Optimising a nanobody against a tetratricopeptide repeat protein, step by step

The target is a tetratricopeptide repeat protein from Cytophagales, and the sequence used may be only one domain of it. Repeats of this family are short paired helices that commonly serve as docking surfaces for other proteins.

Target sequence: MNTERIKLLEKFIAEDPDDAFSRYALALELSNDDPNKAVTILLALIKDNPQYVPTYYQVGLLLLDQNRLEEAKIILEQGIKTARLQNEHKAATELKQLFEELD

The binder is a nanobody of 118 residues, numbered here sequentially along the chain.

Starting binder sequence: QVKLEESGGGLVQAGGSLRLSCAASGRINSGMIFGWFRQTPGKERELVAAIRAEDGKTHYADSVKGRFTISRDNAKSTVYLQMNSLKPEDTAVYYCAAFDVLRGLDYWGPGTQVTVSS

Backbone model:
């Protein structure tokens, strides 16, 4: 965990709370050391910006790592639908592959 | 595997201008944030300015807002810091950094000295 990267991301978020990239990157920085906080950040990001496709895969992985399989399935299904509606077909394929591993 | 090299430092009178350059080599991706930091002896390194590779969004420390401008030339893989209205308090070693925030990797240049005389 690098405090300089975290501080920088926090400055971008403070200046623009709708900054999905920085909120997503902050969750990634925290994923190993504070996975519960990372999940909280990513779920809030889905609520605030459901169109930001990268969020779904990452929170799906974190939920799977915490053995929260039903939550992961719900999030991944939402992610697949969102990615397809935005014509992000590579992302949709990756999400579907992860979803199918849970079945 | 990103290497950074700063240039453009030197001695300048208060009120003057300098432009720092940071040449980046290696794989640069859209998930990177480039920054300029500065450090005086005995003090912690502080952020001066940052720019995101993906969309060019910038951030500035309060002490340099309105005087410094960070910019990026994608074709040359170079990040610039235009420093205007320089003050003696801006005297420091300036470091270029690249942060791959999606992979958790940092790259730092060796630094360039900026000295602002009264």
């Amino acid at each position: 965990m690098n405090t300089e990267r975290i501080k920088l991301l926090e400055k971008f978020i403070a200046e623009d709370p709708d900054d999905a990239f920085s909120r997503y990157a902050l969750a990634l920085e925290l994923s190993n050391d504070d996975p519960n906080k990372a999940v909280t950040i990513l779920l809030a990001l889905i609520k605030d910006n459901p169109q930001y496709v990268p969020t779904y895969y990452q929170v799906g992985l974190l939920l799977l790592d915490q053995n929260r399989l039903e939550e992961a399935k719900i999030i991944l299904e939402q992610g697949i639908k969102t990615a397809r509606l935005q014509n992000e077909h590579k992302a949709a394929t990756e999400l579907k592959q992860l979803f199918e591993e849970l079945d | 595997q990103v290497k950074l090299e700063e240039s453009g430092g030197g001695l300048v009178q208060a009120g003057g201008s300098l432009r720092l350059s940071c040449a980046a080599s290696g794989r640069i991706n859209s998930g990177m944030i480039f920054g300029w930091f500065r450090q005086t002896p005995g003090k912690e390194r502080e952020l001066v300015a940052a720019i995101r590779a993906e969309d060019g969004k910038t951030h500035y420390a309060d002490s340099v807002k309105g005087r410094f401008t960070i910019s990026r030339d994608n074709a040359k893989s170079t990040v610039y810091l235009q420093m205007n209205s320089l003050k003696p308090e801006d005297t420091a070693v300036y470091y270029c950094a690249a942060f791959d925030v999606l992979r958790g990797l940092d790259y730092w240049g060796p630094g360039t000295q900026v000295t602002v005389s009264s």

All structures and rankings on this page came out of a computer model, and no experiment has tested them.

The site lies mostly on helices near the start of the target. Leu8, Leu9, Phe12, Phe21, Ala25 and Leu28 give it a greasy centre. Charged residues surround that centre: Glu4, Arg5, Lys11, Asp16, Asp19 and Glu29. In the starting design, Ile33 (CDR1) and Ala50 (CDR2) sat against target Leu8 and Phe12, while Val101 and Leu102 (CDR3) covered target Phe21 and Ala25. Around the edge, binder Arg52 paired with target Asp19, Lys57 with Asp16, and Asp106 with Arg5.

Each step mutated the parent, meaning the best design so far. A variant replaced the parent only if it was predicted to bind better.

The first step combined Lys57His and His59Trp in CDR2 with Leu105Asp in CDR3. Regarding the target, the triple variant was predicted to be as good a binder as the parent, which stayed in place. Lys57 had touched target Phe12 and formed a salt bridge with Asp16; His57 kept only the Phe12 contact. Trp59 still covered target Lys11, Phe12 and Glu15 but lost the hydrogen bond His59 had made to Glu15. Residue 105 made only slight contact with target Arg5 either way. Binder Lys65 gained a salt bridge with target Glu15, which may have offset some of the lost polar contacts.

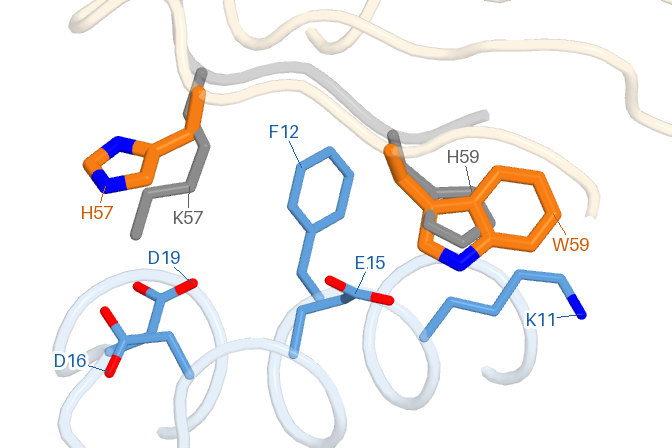
Close-up of Lys57His and His59Trp, with the old side chains in gray, the new ones in orange, and target Lys11, Phe12, Glu15, Asp16 and Asp19 in blue. Each close-up shows one of several predicted models, with close polar atoms joined by dashes; only those that persist from model to model count as bonds in the text.

The next step was Gly31Asp, in CDR1. When introduced into this binder, Gly31Asp was predicted to have no effect on binding to the target, so the parent was kept. Gly31 had only grazed target Phe21, whereas Asp31 rested against it. Binder Lys57 also picked up a salt bridge with target Asp19. The new contacts brought no predicted gain, perhaps because a charged acid gets little from an aromatic ring.

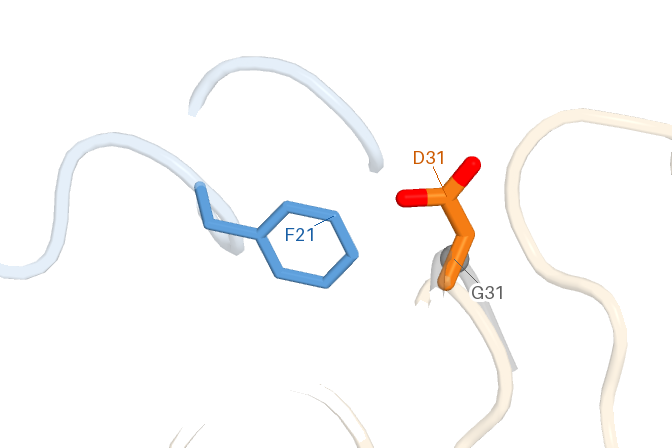
Close-up of Gly31Asp, with target Phe21 drawn.

The same position was then changed to a greasy residue, Gly31Ile. When Gly31Ile was introduced, the complex with the target was predicted to be much weaker, and the parent did not change. Ile31 also rested against target Phe21, but contacts in CDR3 were lost: Val101 no longer met target Leu9 or Phe21, and Leu102 no longer met Phe21. A likely reading is that the bulk of isoleucine disturbed the neighbouring CDR3 contacts.

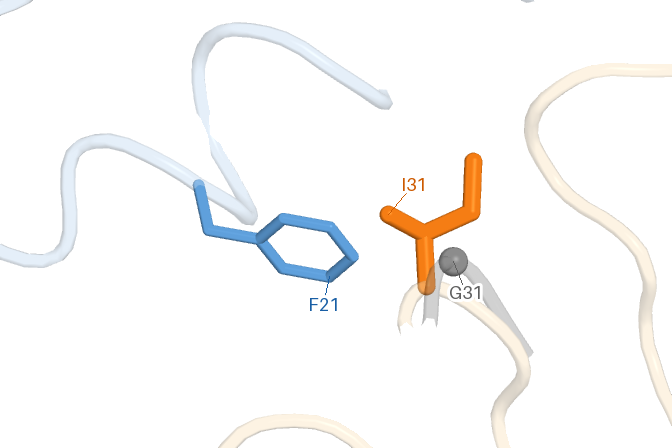
Close-up of Gly31Ile, with target Phe21 drawn.

Ala50Gly came next, in CDR2. All told, the Ala50Gly variant was predicted to bind the target more weakly, and the parent stayed. Ala50 had sat firmly against target Leu8 and Phe12, and Gly50 made only faint contact with both. Binder Leu47 also lost target Lys11, while Phe37 and Trp108 gained contact with Glu4. The probable cause is the missing methyl group, which left less greasy surface against two greasy target residues.

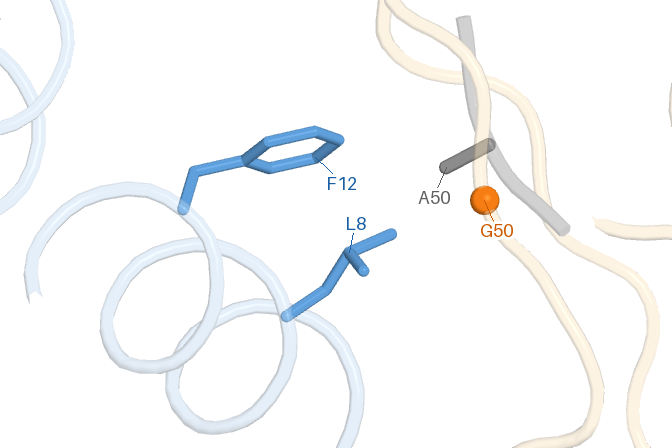
Close-up of Ala50Gly, with target Leu8 and Phe12 drawn.

The following step placed an acid in the middle of CDR3. Val101Asp — predicted call: much worse. The parent was retained. Val101 had touched target Arg5, Leu9, Phe21 and Ala25. With Asp101 the model could not place the binder reliably, so there are no new contacts to compare. An acid among mostly greasy neighbours probably paid a cost that the nearby Arg5 did not repay.

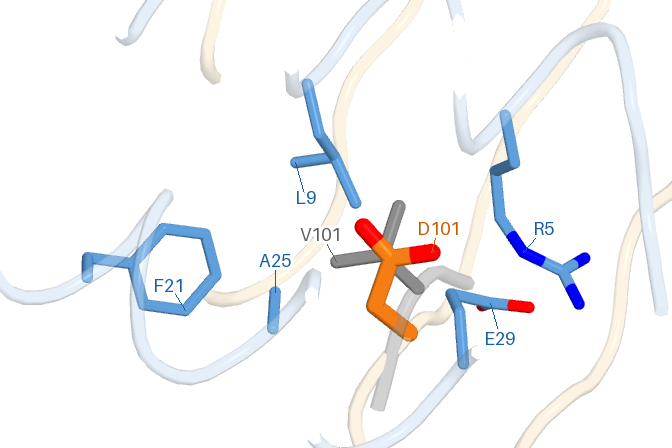
Close-up of Val101Asp, with target Arg5, Leu9, Phe21, Ala25 and Glu29 drawn.

Three mutations were then made together: Arg52Asn in CDR2, and Phe99Tyr and Leu105Met in CDR3. Regarding the target, this variant was predicted to be a much worse binder than the parent, which was kept. Arg52 had touched target Phe12 and Phe21, paired with Asp19 and hydrogen-bonded to Ser22. Phe99 had covered target Glu4, Arg5 and Leu8, and Leu105 had done little. No dependable binding pose was predicted for the variant. Asparagine has no charge to pair with Asp19, which may have contributed, but the step does not separate the three changes.

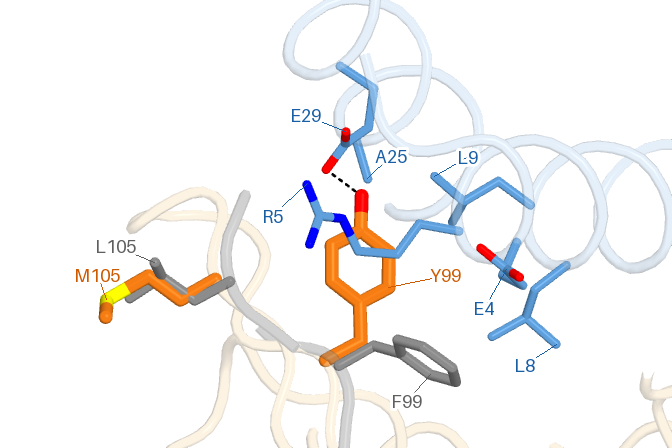
Close-up of Phe99Tyr and Leu105Met, with target Glu4, Arg5, Leu8, Leu9, Ala25 and Glu29 drawn.

Gly104Asp followed, in CDR3. When introduced into this binder, Gly104Asp was predicted to impair binding to the target badly, and the parent stayed. The backbone of Gly104 had hydrogen-bonded to target Arg5. Asp104 formed a salt bridge with Arg5 instead, but it also came close to target Glu29, another acid. Contacts were lost between binder Phe99 and target Glu4, Val101 and Phe21, and Leu102 and Ala25. Repulsion between the two acids probably counted against the new salt bridge.

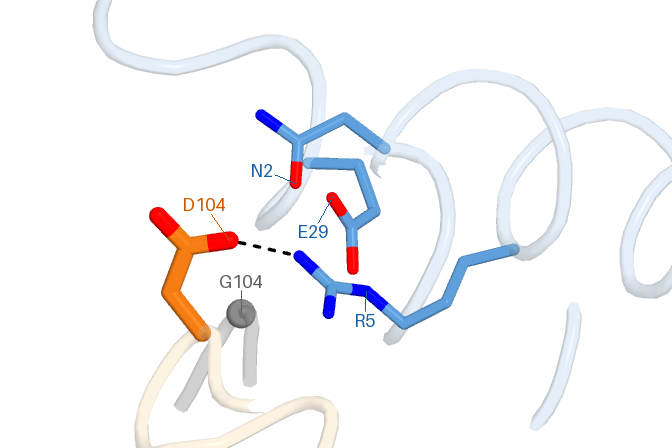
Close-up of Gly104Asp, with target Asn2, Arg5 and Glu29 drawn.

The next step was Phe99Leu, at the start of the CDR3 contacts. When Phe99Leu was introduced, the complex with the target was predicted to be tighter, and this variant became the new parent. Phe99 had touched target Glu4, Arg5 and Leu8, while Leu99 kept only Arg5. The contact list therefore shrank as the prediction improved, and the contacts do not explain the gain.

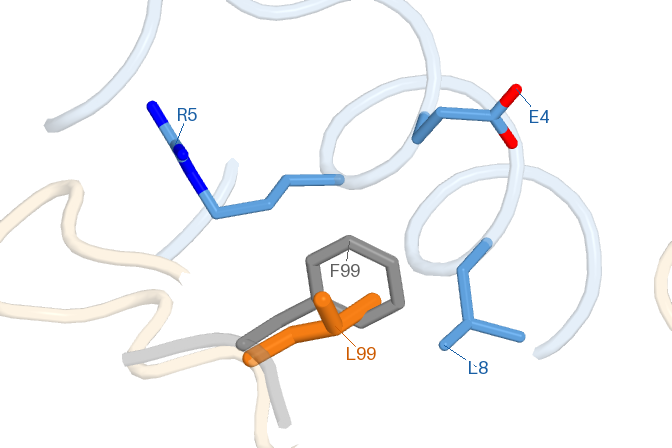
Close-up of Phe99Leu, with target Glu4, Arg5 and Leu8 drawn.

On the Leu99 parent, Ser30Val (CDR1), Thr58Tyr (CDR2) and Val101Thr (CDR3) were combined. All told, the triple variant was predicted to bind the target more weakly, so the Leu99 parent stayed. Residues 30 and 58 were marginal: Ser30's slight contact with target Phe21 vanished, and Tyr58 touched Phe12 and Glu15 as faintly as Thr58 had. Thr101 kept target Arg5 and Leu9 but lost Phe21 and Ala25, and binder Arg52 lost Phe12. Threonine's polar hydroxyl may suit that greasy patch less well than valine, though the mutations were not tested apart.

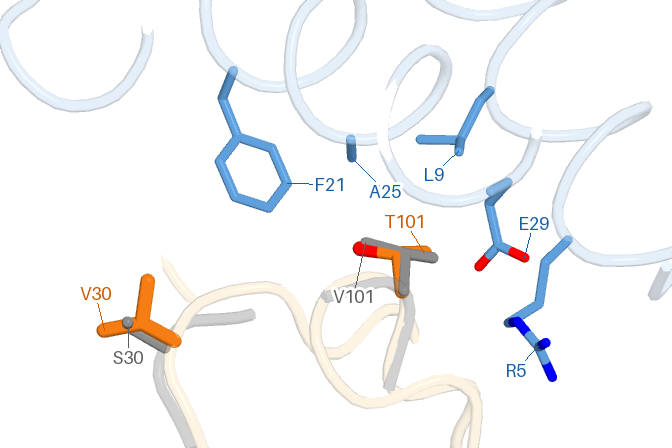
Close-up of Ser30Val and Val101Thr, with target Arg5, Leu9, Phe21, Ala25 and Glu29 drawn.

Another trio followed: Ile33Leu (CDR1), Ala50Leu (CDR2) and Asp106Thr (CDR3). Ile33Leu, Ala50Leu, Asp106Thr — predicted call: much worse. The parent was unchanged. Ile33 and Ala50 had both sat against target Leu8 and Phe12, and Asp106 had formed a salt bridge with Arg5. The model gave no trustworthy pose for the variant. Threonine cannot replace the lost charge pair, but this step alone cannot say which change mattered most.

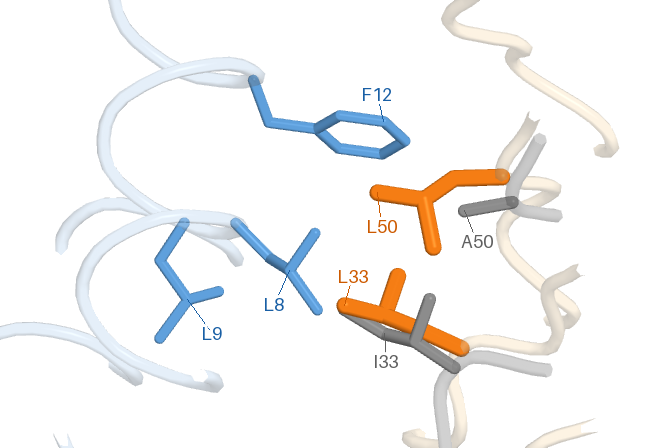
Close-up of Ile33Leu and Ala50Leu, with target Leu8, Leu9 and Phe12 drawn.

Ala50Leu was then tried by itself. Regarding the target, the Ala50Leu variant was predicted to be a much worse binder than the parent, which was kept. Again no reliable pose came out, so the loss of Ala50's contacts with target Leu8 and Phe12 cannot be traced in detail. Leucine is greasy enough for this spot, so its size is the likelier problem. This single mutation was enough for a large predicted loss, whatever Ile33Leu and Asp106Thr had added before.

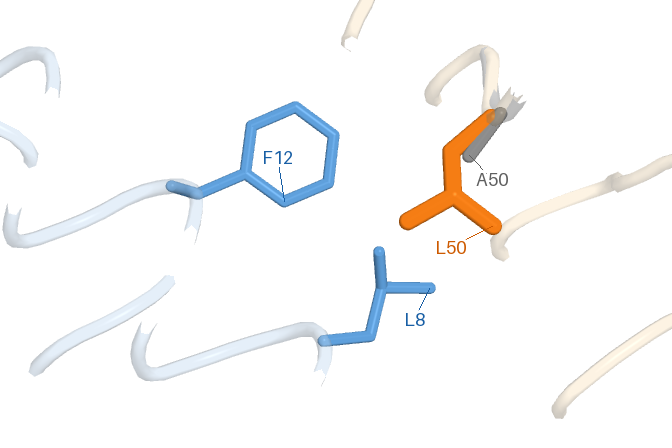
Close-up of Ala50Leu, with the variant laid onto the earlier design's pose and target Leu8 and Phe12 drawn.

Glu54Ser, in CDR2, was next. When introduced into this binder, Glu54Ser was predicted to have no effect on binding to the target, and the parent stayed. Glu54 had only brushed target Phe21, and Ser54 made no lasting contact. With so little there to lose, an unchanged ranking is unsurprising.

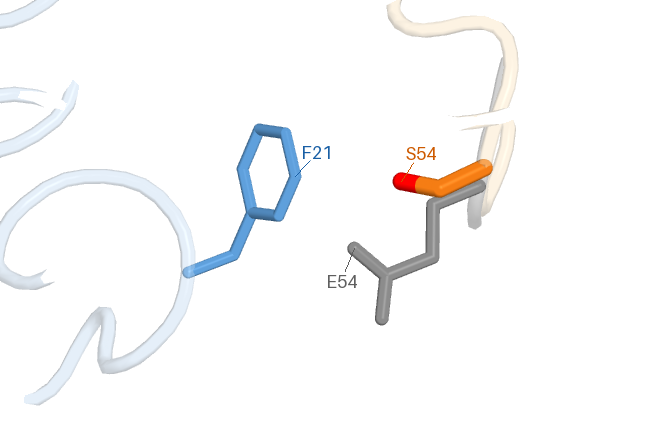
Close-up of Glu54Ser, with target Phe21 drawn.

Three neighbouring CDR3 residues were changed next: Gly104Leu, Leu105Arg and Asp106Ser. When these were introduced, the complex with the target was predicted to be tighter, and the triple variant became the new parent. Gly104's backbone hydrogen bond to target Arg5 was lost, but Leu104 covered target Leu28 and Glu29. Arg105 touched Arg5 as lightly as Leu105 had. Ser106 swapped the salt bridge with Arg5 for a hydrogen bond, and binder Leu102 lost Ala25. The new greasy contact with Leu28 may have helped, but the credit cannot be divided among the three.

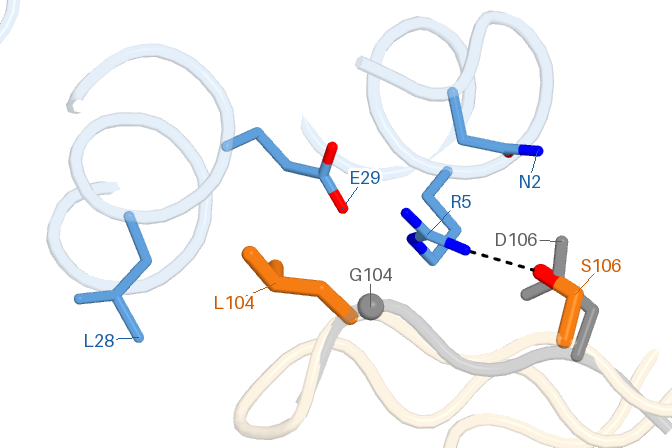
Close-up of Gly104Leu and Asp106Ser, with target Asn2, Arg5, Leu28 and Glu29 drawn.

The new parent then received Asn29Thr (CDR1), Glu54Ile and Lys57Arg (both CDR2). All told, this variant was predicted to bind the target more strongly, and it became the parent. Residue 29 made no steady contact before or after. Ile54 rested against target Phe21, which Glu54 had only brushed. Arg57 kept Phe12 and the salt bridge with Asp16, and added one with Asp19. A greasy side chain on Phe21 and a positive charge between two acids both make chemical sense, but their shares were not separated.

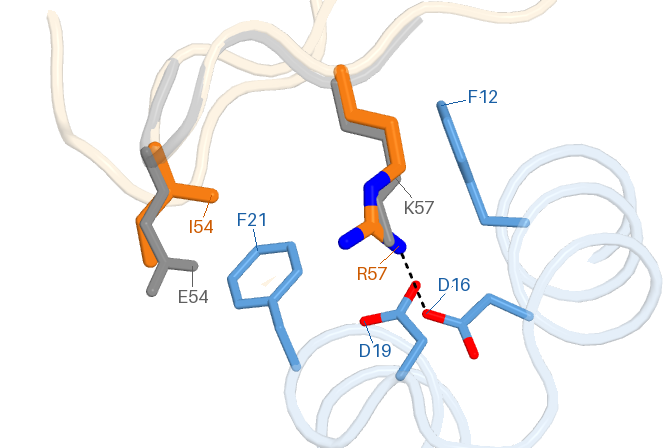
Close-up of Glu54Ile and Lys57Arg, with target Phe12, Asp16, Asp19 and Phe21 drawn.

His59Trp, part of the first step, was now tested alone. His59Trp — predicted call: no difference. The parent stayed. Trp59 covered the same target residues as His59, namely Lys11, Phe12 and Glu15, but without the hydrogen bond to Glu15. Nearby, binder Ala50 exchanged target Leu8 for Phe12, and Leu99 gained Glu4 and Leu8. The larger aromatic surface may have made up for the lost hydrogen bond.

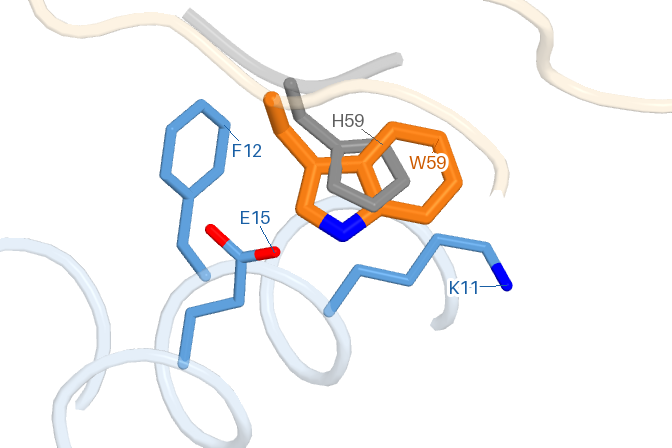
Close-up of His59Trp, with target Lys11, Phe12 and Glu15 drawn.

The next trio was Arg57Val and Thr58Ile in CDR2 with Val101Thr in CDR3. Regarding the target, this variant was predicted to be a much worse binder than the parent, which was kept. Val57 still touched target Phe12 but lost both salt bridges, to Asp16 and Asp19. Ile58 made the same faint contacts as Thr58. Thr101 kept only target Leu9, where Val101 had also reached Arg5, Phe21 and Ala25. Losing the positive charge beside two acids probably hurt, but the effect of Val101Thr cannot be separated from it.

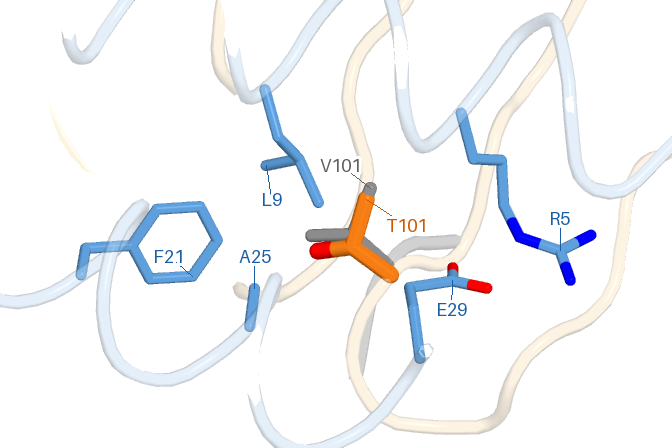
Close-up of Val101Thr, with target Arg5, Leu9, Phe21, Ala25 and Glu29 drawn.

Leu104Tyr followed, in CDR3. When introduced into this binder, Leu104Tyr was predicted to impair binding to the target badly, and the parent did not change. Tyr104 touched the same target residues as Leu104, Leu28 and Glu29. Binder Leu102 even gained Ala25, while Phe37 lost Glu4. These small shifts do not account for so large a predicted drop.

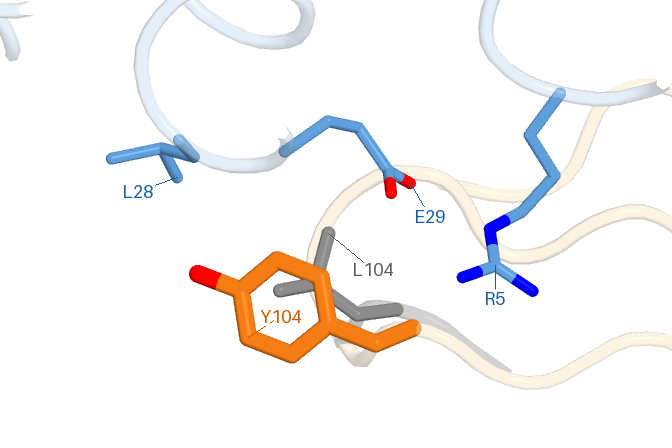
Close-up of Leu104Tyr, with target Arg5, Leu28 and Glu29 drawn.

Val101Leu came after that. When Val101Leu was introduced, the complex with the target was predicted to be much weaker, and the parent stayed. Leu101 kept target Arg5, Leu9 and Phe21 but lost Ala25. Elsewhere, binder Leu47 lost Leu8 and Arg52 lost Phe21. Leucine is as greasy as valine but larger, so a tight fit at this position is the likely reason.

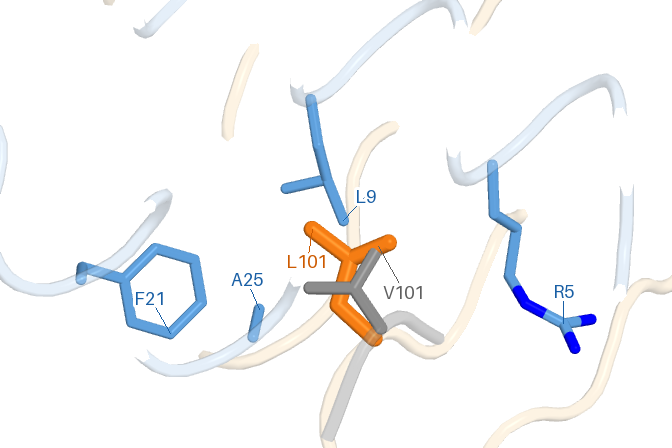
Close-up of Val101Leu, with target Arg5, Leu9, Phe21 and Ala25 drawn.

The best design overall was therefore the parent that had gained Asn29Thr, Glu54Ile and Lys57Arg, on top of Phe99Leu, Gly104Leu, Leu105Arg and Asp106Ser. It was predicted to bind far better than the starting design, with a confidently modelled interface.

Final binder sequence: QVKLEESGGGLVQAGGSLRLSCAASGRITSGMIFGWFRQTPGKERELVAAIRAIDGRTHYADSVKGRFTISRDNAKSTVYLQMNSLKPEDTAVYYCAALDVLRLRSYWGPGTQVTVSS

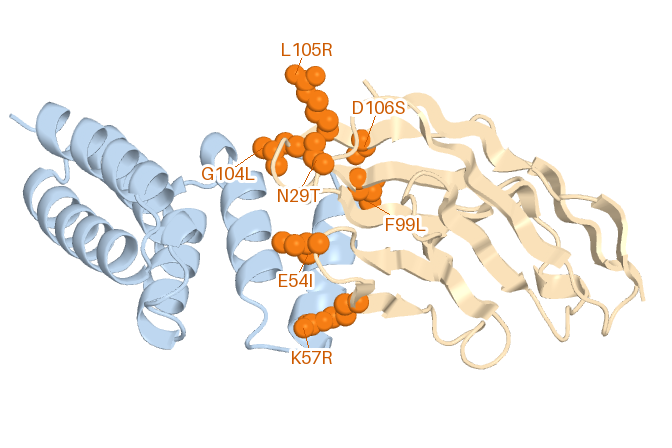
The whole final complex, with the target in pale blue, the binder in pale orange, and the side chains that differ from the start as orange spheres.

What the predictions favor for this target is a compact greasy core with positive charge beside its acids. At the core, binder position 101 favors valine: aspartate and leucine each ranked much worse alone, and threonine appeared only in groups that lost. Position 50 favors alanine, with glycine too small and leucine apparently too large. Ile33 belongs to the same core, but its replacement was never tested alone.

Around the core, positions 52 and 57 favor positive side chains facing target Asp16 and Asp19. Arginine at 57 arrived in a winning group, and the groups that removed Arg52 or Arg57 lost badly, although the first step tolerated histidine at 57. Position 54 is permissive, and isoleucine there, against target Phe21, is promising but unproven on its own. Position 59 accepts histidine or tryptophan equally.

In CDR3, leucine was favored over phenylalanine at 99, for reasons the contacts do not show. Leucine at 104 came in with a winning group, and replacing it with tyrosine was costly. Serine at 106 shared in that same gain, so its own value is unknown.

The things to avoid are an acid at 104, near target Glu29, an acid at 101, and bulk at 31, where aspartate was tolerated but isoleucine was not. A new contact is not enough by itself: several variants gained or kept contacts and still ranked no better, or much worse.